Engineer: The target is a SnoaL-like domain protein from Roseovarius, possibly just one domain of it. The site spans helices, strands and loops, and the binder is a nanobody.

Target: MSDHDHLMDLFQRYEAALQSGDSGACAACYAEDAEYVASAMAPVRGRAAIRDLHDELFLVGVKKWSLHVRSITVSGWMAYSRQAVLSDGTGSDVMLVAVKGTDGVWLIQAEAEIPRR

Starting binder: EVQLLESGGGLVQPGGSLRLSCAASGFTFSRSFMSWVRQAPGKGPEWVSGISSTGSLIYYADSVKGRFTISRDNSKNTLYLQMNSLRAEDTAVYYCAKIAVSGLFLQIDYRGQGTLVTVSS

Predicted complex (target, then binder):
Amino acid sequence: MSDHDHLMDLFQRYEAALQSGDSGACAACYAEDAEYVASAMAPVRGRAAIRDLHDELFLVGVKKWSLHVRSITVSGWMAYSRQAVLSDGTGSDVMLVAVKGTDGVWLIQAEAEIPRR
Amino acid sequence: EVQLLESGGGLVQPGGSLRLSCAASGFTFSRSFMSWVRQAPGKGPEWVSGISSTGSLIYYADSVKGRFTISRDNSKNTLYLQMNSLRAEDTAVYYCAKIAVSGLFLQIDYRGQGTLVTVSS
């Protein structure tokens, strides 16, 4: 299985976790020391804090999620992906960095919003 | 109609304290992330602090960490900012902001008219 195929599997698992409202499964897609950068808040650091953020996102009532992978670029143990993420009819463009650990497992290492226009 | 009304600003000496309040209406306050943003004279807006809908996640800008405390009372639809050890550089108009989720990100949806805090000797 190629690294591209493994990354698509990762992103599909993350989308499924979002759609099911499962914050633990969402966080499991992230590295333990991952960073989540939100434009209206300080960066969220670490898998546990990212899980708690997803709990809060689900509590505010966002339910319809979809991810649209626009590109994946793989360079050795690192990859970046431009995606669109939709929630309840609104969305954001994102830049996502994934890293392959020494165990061969790809996880999301960083995620940041790309501002529109 | 969303309304956010800040109060509690004023003139205070360096080292002093103030408590800001924001009365919210027109939306489900208990299901909304909230933040404080400030704008000093002649400068762009600066994010100060944020709080999740339940209060379980709280964040501060490095410039205020340890001196400011954000809190909320969902039974009163009110957001607070306790400001201690105030410095001249804290002088700004402070705005209460309602935060919306767009995709996976948090964005200012509405903000109030603000309350002026002046820290001067």

Analyst: Every structure and outcome here is computed, and none comes from an assay. Numbering runs sequentially along each chain, without an antibody scheme.

Engineer: What happens with R31H in CDR1 and G103L in CDR3?

Analyst: The mutant is predicted to diminish binding sharply, so the parent, our running best, stays. Binder R31 grazes target L59 and V60, and the backbone of binder G103 hydrogen-bonds to target S87. The mutant cannot be placed reliably, so crowding by leucine is only a guess.

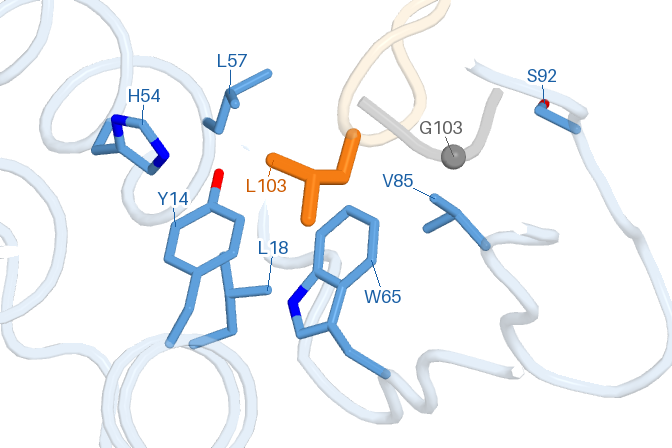
G103L near target W65, V85 and S92, with the old side chain gray, the new one orange and target residues blue. These views use one predicted model apiece and draw its polar contacts as dashes; some don't hold up in repeat predictions, and the text doesn't count them.

Engineer: And S102R with Q107T, both in CDR3?

Analyst: They are predicted to boost binding and are carried forward. Binder S102 and Q107 give up hydrogen bonds to target G91 and E113, and the arginine sits near the like charge of target R116. However, binder G103 gains a backbone bond to target T90, while binder L104 and F105 gain packing against target E111 and A38. The loop may seat better, though neither swap can be credited alone.

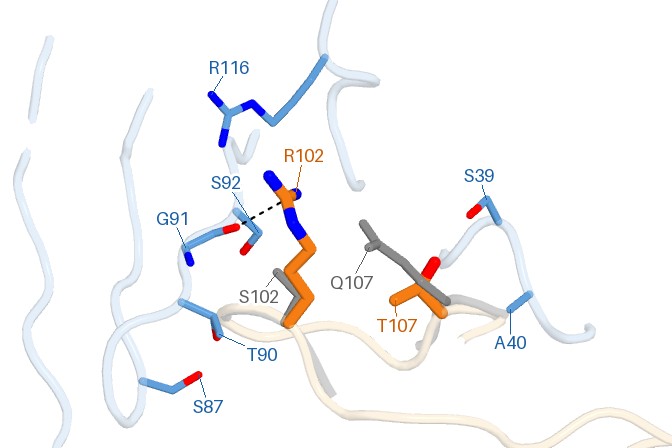
S102R and Q107T with target A40, G91 and R116.

Engineer: What about I108L, further along CDR3?

Analyst: It is predicted to be harmless but no help, so the parent stays. Isoleucine only brushes target A40, and leucine makes no lasting contact, suggesting a peripheral position.

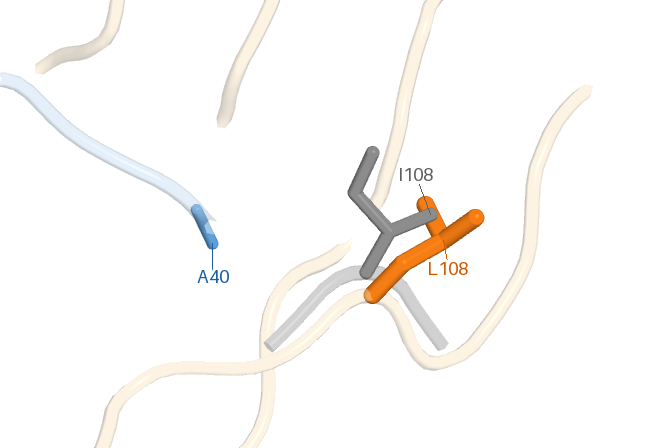
I108L beside target A40.

Engineer: How do L104F and F105Y fare in mid-CDR3?

Analyst: The pair is expected to reduce affinity and is dropped. At binder 104, phenylalanine adds packing with target Y36, L57 and W65 but loses backbone bonds to target Y36 and S92. Binder F105 lies against target Y36, A38, V94 and A112, whereas tyrosine only skims the surface. The bulkier pair may unseat the loop.

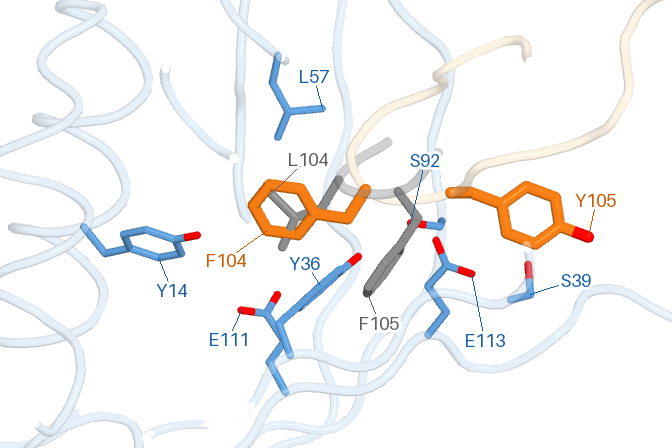
L104F and F105Y among target Y36, L57, S92 and E113.

Engineer: What does I99Y do, early in CDR3?

Analyst: It is superior by the score and joins the parent. Isoleucine has no stable contact, but tyrosine rests against target A40 and hydrogen-bonds to its backbone. A longer side chain with a polar tip seems to bridge the gap.

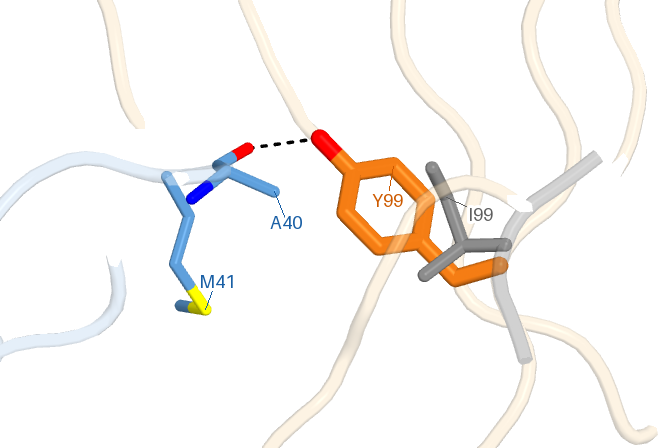
I99Y beside target A40 and M41.

Engineer: And F105Y by itself?

Analyst: That mutant is less likely to bind, by the model, so phenylalanine stays. Tyrosine keeps much of the packing and hydrogen-bonds to target E111, but loses target S92 and A112, while binder G103 loses its bond to target T90. The new bond may not repay the cost of burying a hydroxyl.

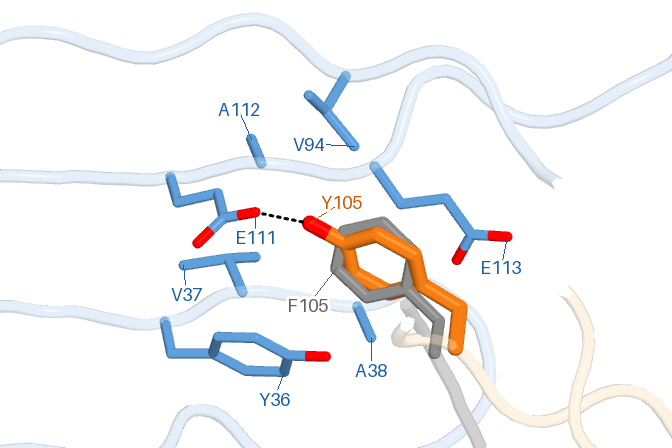
F105Y with target Y36, A38, V94 and E111.

Engineer: What about F105V?

Analyst: It is predicted to be harmful and is discarded. Valine retains target S92 and E113 but loses Y36, A38, V94 and A112. It is probably too short to cover this largely nonpolar patch.

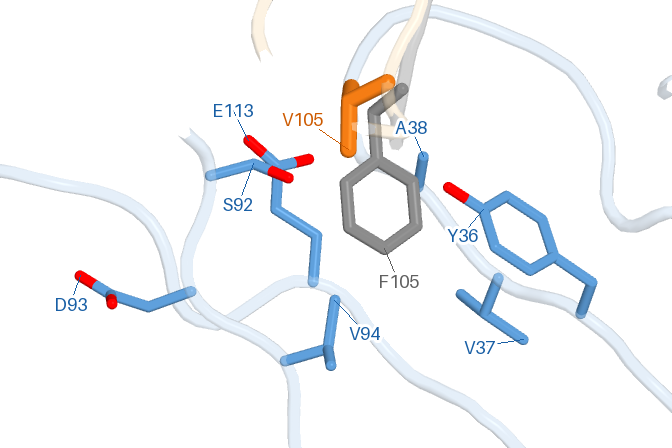
F105V with target Y36, S92, V94 and E113.

Engineer: How about R31K in CDR1 with L57I in CDR2?

Analyst: Together they are expected to enhance affinity, and both are kept. Binder 31 still grazes target L59 and V60, and binder 57 still leans on target D52. The contacts do not explain the gain.

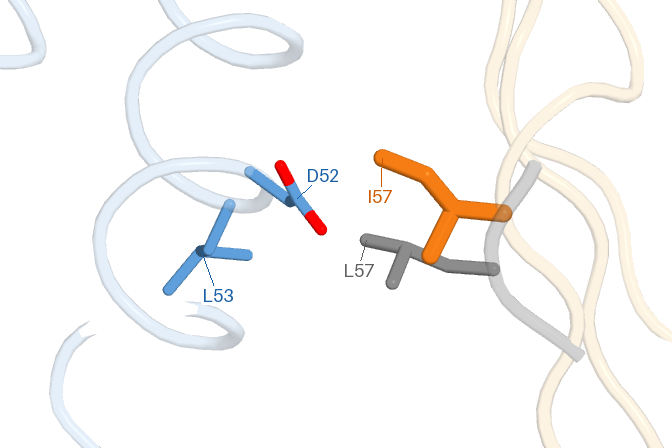
Binder L57I beside target D52 and L53.

Engineer: What if K31R is paired with Y99L?

Analyst: The mutant is inferior by the score, so the parent stands. Binder 31 keeps its glancing contacts, but leucine loses the tyrosine's packing and hydrogen bond at target A40. That loss is the likelier cause, though the swaps are not separated.

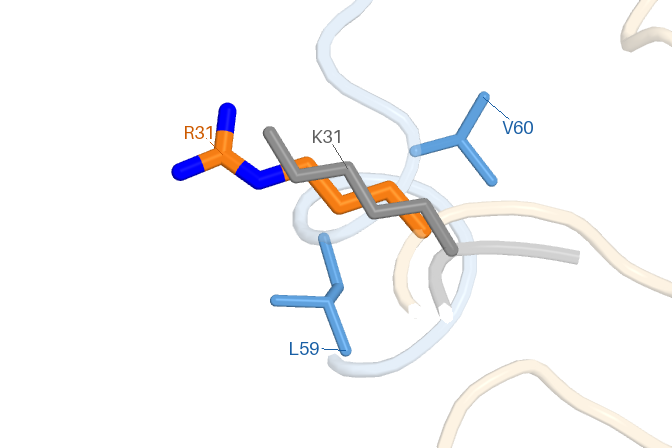
K31R near target L59 and V60.

Engineer: And G103Y with F105M?

Analyst: They are predicted to diminish binding greatly, and neither is kept. Tyrosine reaches target L18, W65, V85 and E111, but the glycine's backbone bonds to target S87 and T90 disappear. Methionine holds only target S92 and E113. The new contacts apparently cannot replace those bonds and the aromatic packing.

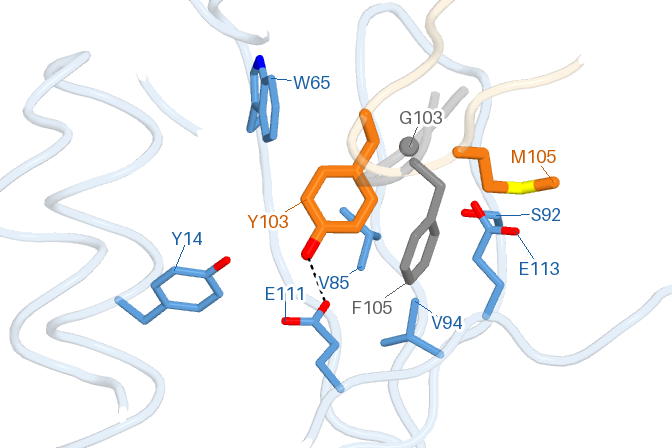
G103Y and F105M among target W65, V85, E111 and E113.

Engineer: What comes of G103S with F105V?

Analyst: This mutant is far less likely to bind, by the model, and is set aside. Serine keeps the bond to target S87 and adds others to target V85 and S92, but loses T90. Valine again covers little, and binder L104 loses its hold on target S92 and E111. Extra hydrogen bonds do not seem to offset the disturbed packing.

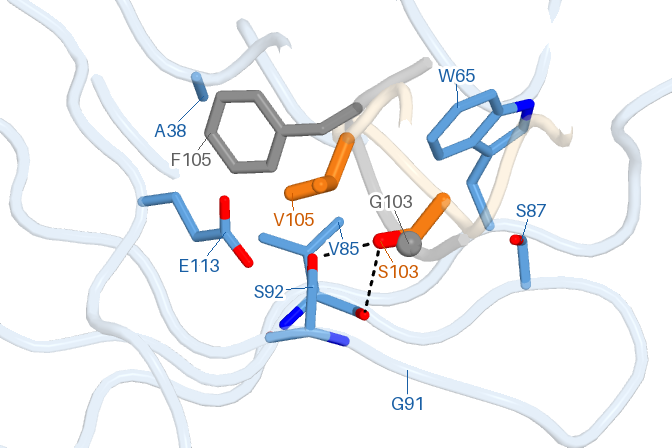
G103S and F105V with target V85, S87, S92 and E113.

Engineer: How do Y99E and T107R do in CDR3?

Analyst: They are expected to reduce affinity, leaving the parent in place. Arginine turns a faint contact with target E113 into a salt bridge, but glutamate loses the tyrosine's grip on target A40. That grip may be worth more than the charge pair.

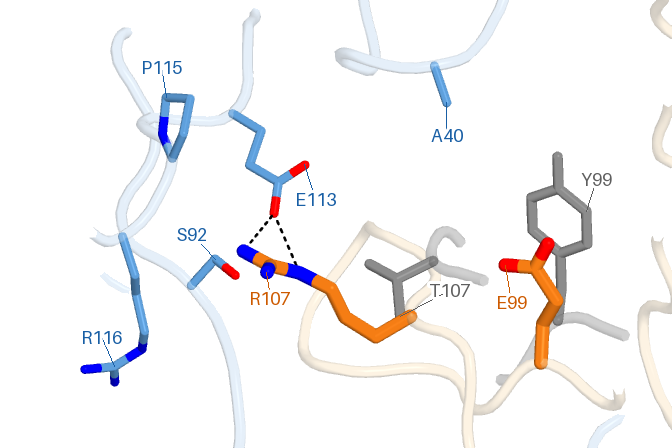
Y99E and T107R with target A40 and E113.

Engineer: What about S32K in CDR1 with G103F?

Analyst: The pair is predicted to be very harmful and is dropped. Binder 32 only brushes target E56 either way. Phenylalanine lies against target T90, G91 and S92, without the glycine's backbone bonds, and binder L104 loses its bond to target S92. The ring plausibly displaces the loop.

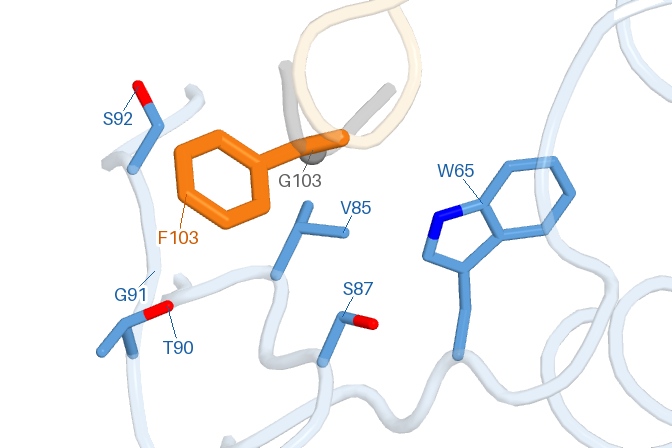
G103F near target S87, T90, G91 and S92.

Engineer: And G103S with L104F?

Analyst: It is far inferior by the score, so the parent stays. Binder F104 packs more widely than leucine, adding target L18 and W65, but serine loses the bonds to target S87 and T90, and binder V101 leaves target L57 and V62. The loop may need glycine's small size or backbone freedom.

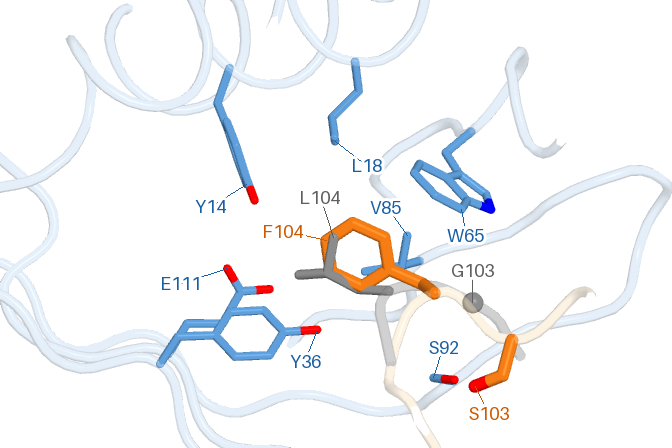
G103S and L104F among target L18, Y36, W65 and V85.

Engineer: What do Y59L in CDR2 and R102Q in CDR3 bring?

Analyst: They are predicted to be helpful, and both are adopted. Binder L59 keeps the tyrosine's contacts with target M41 and V44 and adds A42, a nonpolar stretch suited to leucine. Glutamine trades packing against target T90 for a hydrogen bond to the backbone of target G91, and may ease repulsion from target R116. Binder F33 and Y99 also gain contact with target M41. Either swap could be responsible.

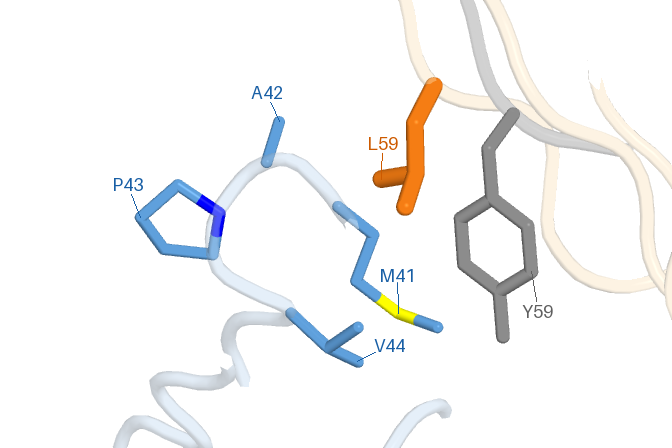
Binder Y59L beside target M41, A42 and V44.

Engineer: And V101F in CDR3?

Analyst: Predicted binding is about unchanged, so valine stays. It touches target L57, V60 and V62, while phenylalanine shifts to target L53, E56 and L57. Binder L104 gains target W65, but binder Q102 and G103 lose their hydrogen bonds, so the effects may cancel.

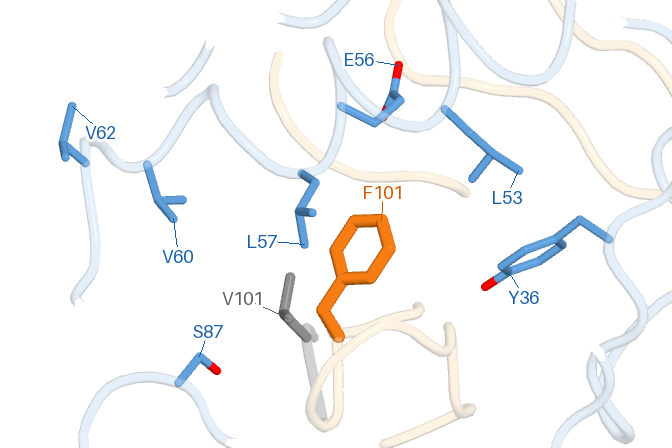
V101F with target L53, E56, L57, V60 and V62.

Engineer: Which design is best overall?

Analyst: The one carrying R31K, L57I, Y59L, I99Y, S102Q and Q107T. By the model, it is far more likely to bind than the start, and its interface is confidently predicted.

Final binder: EVQLLESGGGLVQPGGSLRLSCAASGFTFSKSFMSWVRQAPGKGPEWVSGISSTGSIILYADSVKGRFTISRDNSKNTLYLQMNSLRAEDTAVYYCAKYAVQGLFLTIDYRGQGTLVTVSS

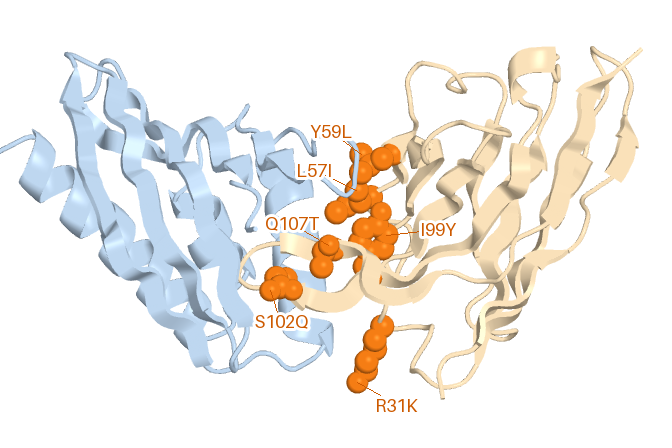
The final complex, with the target pale blue, the binder pale orange and side chains that differ from the start as orange spheres.

Engineer: So what does this target want from a binder?

Analyst: The predictions favor a CDR3 held against the target's strands by backbone hydrogen bonds and nonpolar packing. That means glycine at binder 103, leucine at 104 against target Y14, L18 and V85, and phenylalanine at 105 over target Y36, A38 and V94. They also favor tyrosine at binder 99, reaching target A40, and, as a pair, leucine at binder 59 and neutral glutamine at 102. Binder W47 meets the target loop around M41, while CDR2 serines hydrogen-bond to target D52 and E56.

The predictions argue against shrinking binder F105, giving it a hydroxyl, or losing binder Y99. Every mutant replacing binder G103 fares far worse, and those enlarging L104 also lose, though these swaps always come with another. New contacts that cost the loop its backbone bonds bring no predicted gain.